Varying a minibinder against the chaperone FliS

A lone tryptophan sits among the leucines and isoleucines of a helical surface on FliS, a flagellar secretion chaperone from Treponema. That surface was the target of a 77-residue minibinder. Every structure and outcome described here was predicted by computer, and none was measured.

Target sequence: MGFTNNPYAAYQNTNIKTASQGKLIVLLYEGAIKNLSAAQKCFTAEGKVEPKNIEKFGNYIMKAQDIISELQVSLNMEKGGQIATNLMSLYVYFNQELMNANIGKDKKKLDFVLNMMTQLSGAWSTAANSGANAPSRSSESSLNIQG

Starting binder sequence: DIVSILTIVILIIKILAAAQGNPDAFKEDRNKLKDFLRRLSGGKDSDKEIDKKINSLVIDLALSYGQDADEIKDILQ

Co-folded model of the target and the binder:
Amino acid sequence: MGFTNNPYAAYQNTNIKTASQGKLIVLLYEGAIKNLSAAQKCFTAEGKVEPKNIEKFGNYIMKAQDIISELQVSLNMEKGGQIATNLMSLYVYFNQELMNANIGKDKKKLDFVLNMMTQLSGAWSTAANSGANAPSRSSESSLNIQG
Amino acid sequence: DIVSILTIVILIIKILAAAQGNPDAFKEDRNKLKDFLRRLSGGKDSDKEIDKKINSLVIDLALSYGQDADEIKDILQ
Repeated sequence: MGFTNNPYAAYQNTNIKTASQGKLIVLLYEGAIKNLSAAQKCFTAEGKVEPKNIEKFGNYIMKAQDIISELQVSLNMEKGGQIATNLMSLYVYFNQELMNANIGKDKKKLDFVLNMMTQLSGAWSTAANSGANAPSRSSESSLNIQG
Repeated sequence: DIVSILTIVILIIKILAAAQGNPDAFKEDRNKLKDFLRRLSGGKDSDKEIDKKINSLVIDLALSYGQDADEIKDILQ
């Protein structure tokens, strides 16, 4: 109620969704990293995956790949310009390297992707927290939900 | 290459986050990105042109996730 009285209501809802979108992105990164870390633990000290753990290893990789695909779907390629293209290139690369890591049981490829995603997750966490926790959330007049 | 792409994306994300929360913190990351972009251009771009590129990339990142470009432009001032 009150849509006609506040022409910025849709804009505020978009900003709230954008802040929630940032938290969703962080959660997706953390979920993918959790699965890749679990896949990493499937390796023996000799750098091999024992036969009894091959299915579990593959499942962790595939769960991470599904999450990375969700990150791809979340990108606004029409509005995000070169950065959206760059992020898409990273996500396509991650999924391809994870497939190669699964096929070849290649710990180095897995470790490389996990490291890069961890760096991105840290950067995204800072961005999400700043957007969500900015003091502009509400000073006096209350309608500036974020900044 | 993929490492260069990762570097640019990381620095742009950090610049956006710092501009929203702590402006002093992004100066070092911004200088790193300026140096990186200057090397990619072979020294042909001026500092002003590089600053415009950085601001444009930060706006593009915000738009990638549905943020308001005008609000981010104000923050980058």

At the start, binder helix 1 lay across target residues including L90, L120 and W124, while helix 3 reached I83, W124 and nearby loops. Each design was made from the best so far, called the incumbent, and compared with it.

The first design carried L6W, replacing a helix 1 leucine that touched the target's L90, M116 and L120. The predicted effect was neutral. The tryptophan reached Q119 and hydrogen-bonded to the backbone of M116, but left L90, and binder G66 lost its backbone hydrogen bond to target T18. Gains and losses may have cancelled, and leucine stayed.

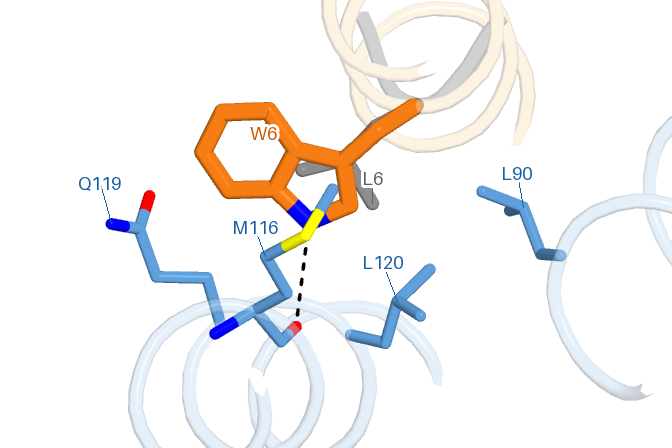
L6W near target L90, M116, Q119 and L120, with the old side chain gray, the new one orange and target residues blue. Dashes in these pictures mark polar contacts in a single prediction; the text goes by what most predictions agree on, which may be fewer bonds.

L6M put methionine in place of that same leucine against L90, M116 and L120. It was predicted to be harmless, but was not adopted. All those contacts survived, although the G66 hydrogen bond again disappeared. A flexible nonpolar chain of similar size could apparently do leucine's job.

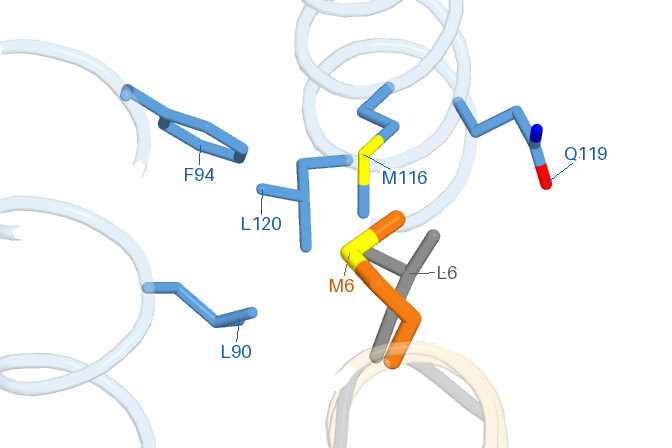
L6M with target L90, F94, M116, Q119 and L120.

Y65F removed the hydroxyl from a helix 3 tyrosine that lay against the target's I25, L75, L87 and W124. Predicted binding hardly moved, and the incumbent stood. Phenylalanine retained only I25 and W124, suggesting that the hydroxyl and the other contacts added little in this setting.

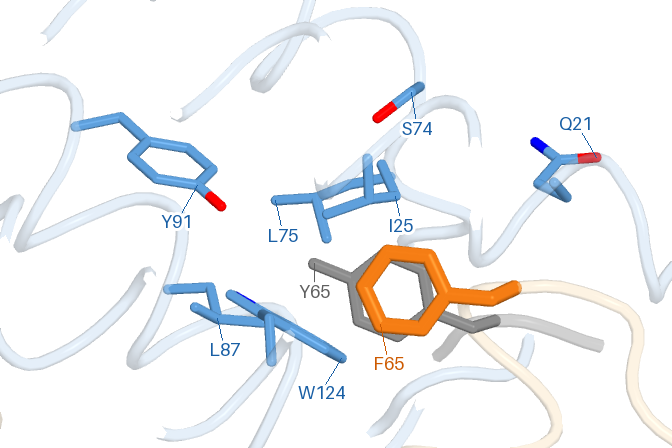
Y65F among target residues including I25, L75, L87 and W124.

A17S added a hydroxyl to a helix 1 alanine touching the target's T126 and A127. The predicted effect was neutral, so alanine remained. Serine kept A127 but not T126, and the G66 hydrogen bond was lost. A small polar group was probably tolerable because this position lay near the edge of the interface.

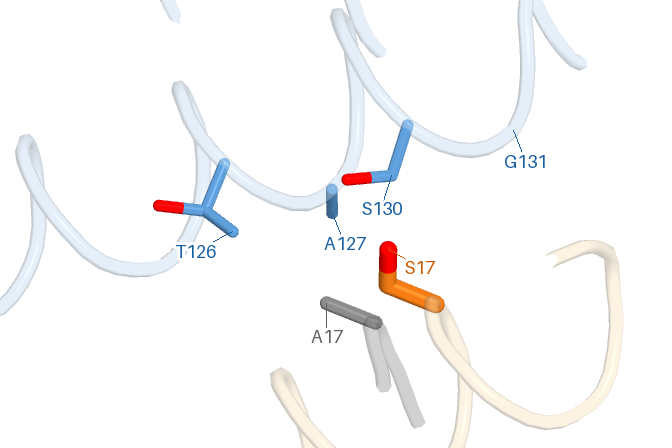
A17S beside target T126, A127, S130 and G131.

L16W enlarged a helix 1 leucine that had no consistent contact with the target. The predicted effect was strongly positive, and this design became the incumbent. The tryptophan reached target T18 and A127, likely because its broad ring spanned a gap that leucine could not. Elsewhere, binder V9 met target N86, and the backbone hydrogen bond to T18 passed from G66 to Y65. Binder L61 lost target W124, and S64 lost its backbone hydrogen bond with target N76.

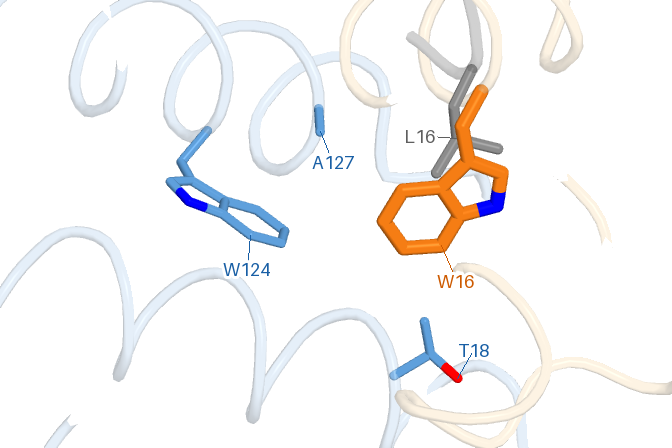
L16W with target T18, W124 and A127.

Y65V shortened the binder tyrosine, which now touched the target's Q21, I25 and W124 besides bonding to T18. The change was predicted to be very harmful and was dropped. Valine kept only I25, and the binder shifted: S64 regained its bond with target N76 and touched A84, while V9 left N86. The small side chain probably could not fill the space vacated by the ring in this arrangement.

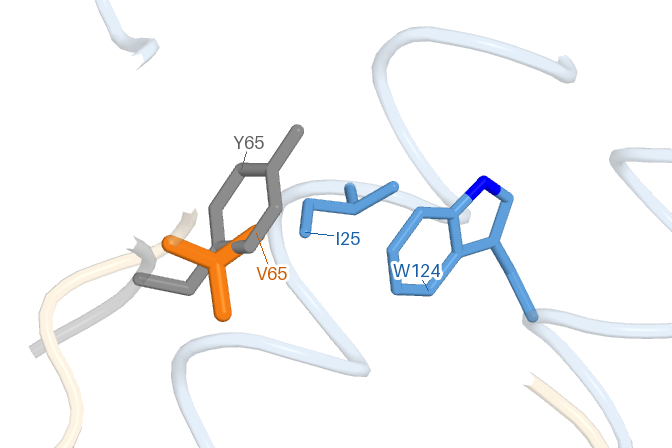
Y65V near target I25 and W124, with the old binder laid onto the new pose.

S64L+Y65V paired that same tyrosine replacement with a change to the neighbouring serine, which only grazed the target's N76, K79 and G80. The predicted effect was positive, and both changes joined W16 in the incumbent. In a shifted pose, L64 rested against target L75, N76 and G80, and both V65 and L61 touched W124, although A17 left T126. Since Y65V alone had been very unfavorable, the leucine made the difference, perhaps by giving helix 3 a new nonpolar anchor. The cost of a change can depend on its neighbours.

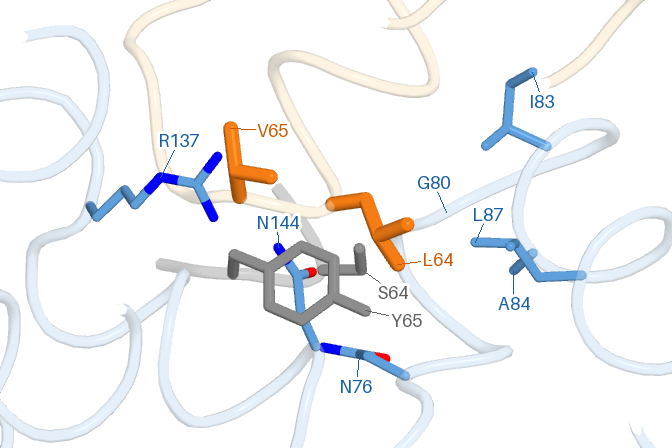
S64L+Y65V with target residues including N76, G80, I83, A84 and L87.

I12F placed a ring where a helix 1 isoleucine touched the target's I83. The predicted effect was strongly negative, and isoleucine was retained. Phenylalanine still met I83, but the binder moved, parting I10 from target L120 and L61 from W124. The ring may have been too bulky, levering other contacts apart.

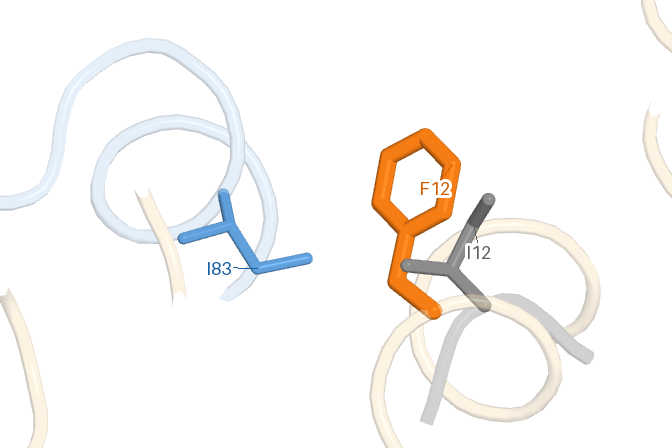
I12F beside target I83.

L61F placed a ring where a helix 3 leucine touched the target's I83 and W124. This was predicted to be helpful, and the design became the incumbent. Phenylalanine kept the same partners, while binder A17 regained target T126 and Q20 reached S130. The larger side chain plausibly filled the space between I83 and W124 more fully. Phenylalanine thus had opposite effects at two positions facing the same target isoleucine.

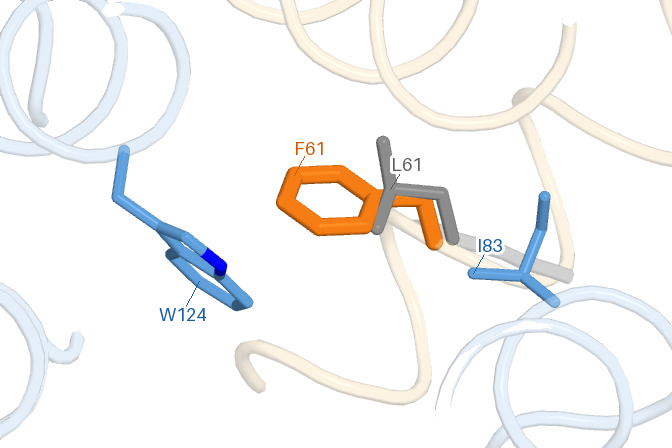
L61F with target I83 and W124.

A17S was then made in this incumbent, where the alanine again touched target T126 and A127. It was predicted to make no real difference and was not kept. Serine traded those contacts for a hydrogen bond to the backbone of A127. Binder F61 gained A127 and L63 gained K79, but I13 lost W124. A new hydrogen bond may add little when it merely replaces one to water.

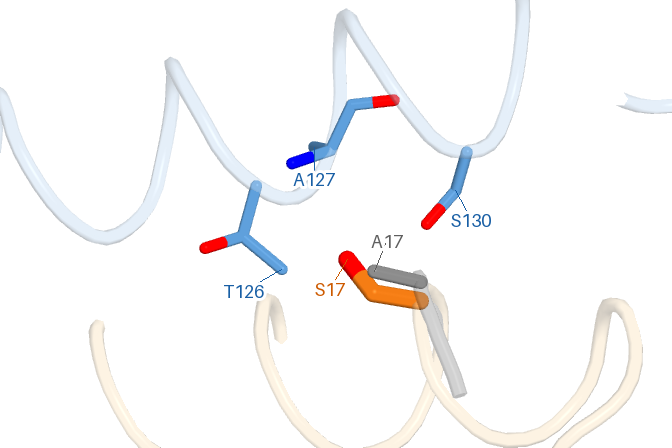
A17S near target T126, A127 and S130.

I10H put a polar ring in place of a helix 1 isoleucine lying against the target's Q119, L120 and A123. The change was predicted to be harmless, and the incumbent stood. Histidine touched only Q119, and binder L6 lost target L90. The thinner contacts did not explain the unchanged outcome.

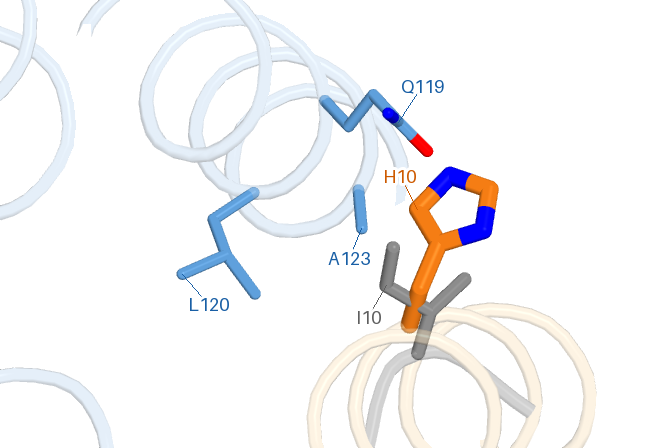
I10H with target Q119, L120 and A123.

L57A+V65Y altered two helix 3 residues. The leucine had touched target Q82 and I83, while the valine touched W124 and by now bonded through its backbone to T18. Together the changes were predicted to be very harmful, and neither was kept. In a shifted pose, A57 scarcely reached I83, and Y65 lay against T18, G22, W124 and A127 without the hydrogen bond. Binder V9 picked up I83. Lost packing at 57 or crowding at 65 could have been responsible, and this design alone could not separate them.

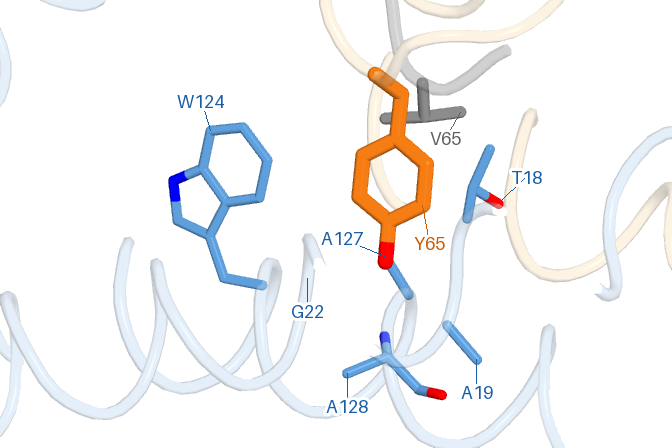
V65Y, from L57A+V65Y, with target residues including T18, G22, W124 and A127.

L64V trimmed the binder leucine that touched the target's L75, N76 and G80. The predicted effect was strongly negative, so leucine stayed. Valine touched G80 and A84 but lost L75 and N76. As the binder moved, L63 met target K79 and V3 left F112. Valine was probably too short to anchor this spot, and its branching near the backbone also suits helices less well.

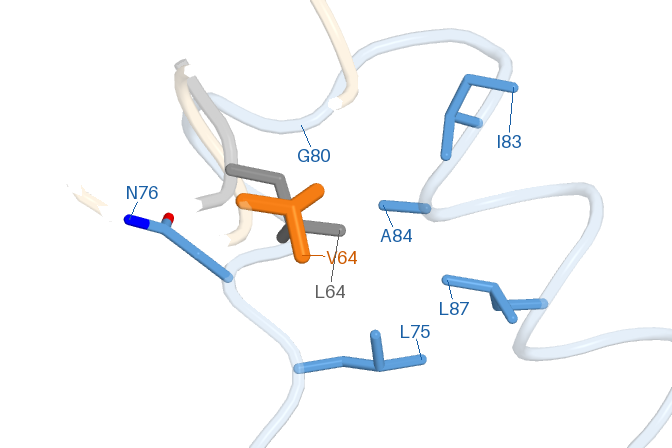
L64V among target residues including L75, N76, G80 and A84.

L6Y+I13M changed helix 1, where the leucine touched target L90, M116 and L120, and the isoleucine touched A123 and W124. Predicted binding fell sharply, and the pair was discarded. Tyrosine exchanged L90 for Q119, while methionine kept isoleucine's partners. The pose shifted, bringing binder F61 to target A127 but separating I2 from M116, V3 from F112 and A17 from A127. Helix 1 seemed to sit less snugly, though neither change could be blamed individually.

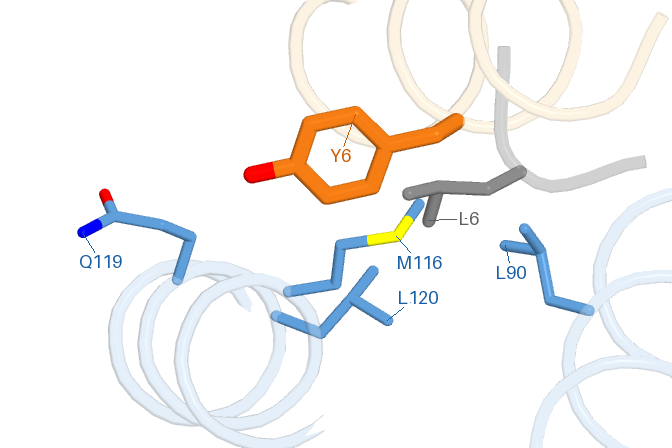
L6Y, from L6Y+I13M, with target L90, M116, Q119 and L120.

V65Y alone replaced the valine that touched target W124 and bonded to T18. The predicted effect was negative, and valine was retained. Tyrosine contacted T18, Q21, G22, W124 and A127 and hydrogen-bonded to the backbone of A128. However, the binder shifted, losing the T18 bond and V3's contact with F112. With L64 and F61 present, the ring apparently no longer fitted without disturbing the rest. The steeper fall with L57A+V65Y suggested that shortening L57 had carried its own cost.

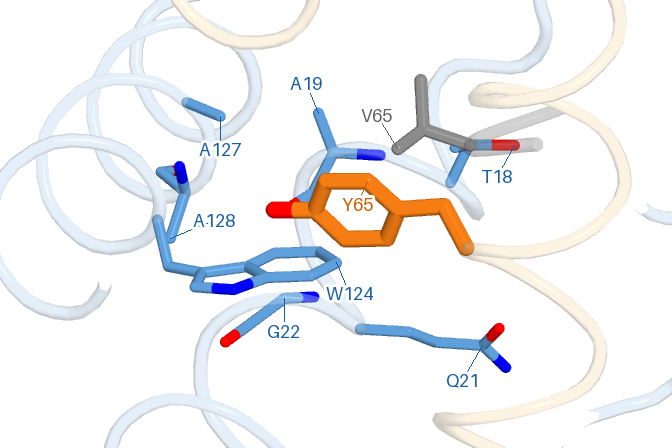
V65Y with target residues including T18, Q21, G22, W124, A127 and A128.

V3I lengthened a valine near the start of helix 1 that touched the target's F112. The predicted effect was neutral, leaving the incumbent in place. Isoleucine also touched only F112, so its extra carbon seemingly found nothing new to cover.

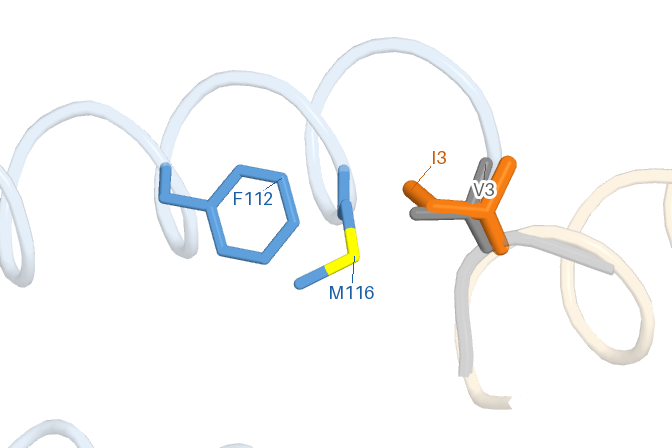
V3I beside target F112 and M116.

The best design overall carried L16W+L61F+S64L+Y65V. It was predicted to bind far better than the start, with a confidently modelled interface.

Final binder sequence: DIVSILTIVILIIKIWAAAQGNPDAFKEDRNKLKDFLRRLSGGKDSDKEIDKKINSLVIDFALLVGQDADEIKDILQ

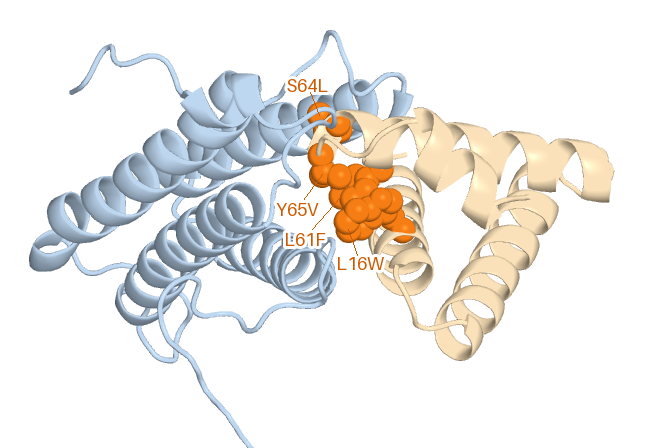
The whole final complex, with the target pale blue, the binder pale orange and side chains that differ from the start as orange spheres.

The predictions favored a largely nonpolar face built from two binder helices. On helix 1, I2, I5, L6, V9, I10 and I13 covered the target surface around L90, L120 and W124, and a large aromatic at 16, reaching T18 and A127, gave the biggest gain. Positions 3, 6, 10 and 17 tolerated the single changes tried, without benefit. On helix 3, the predictions favored leucine at 57 against target I83, phenylalanine at 61 between I83 and W124, and leucine at 64 against L75, N76 and G80, paired with a small valine at 65. They argued against phenylalanine at 12, valine at 64, the L6Y+I13M pair and probably alanine at 57. Position 65 had to be chosen with its neighbours: valine was unfavorable beside S64, and tyrosine was unfavorable once L64 and F61 were in place.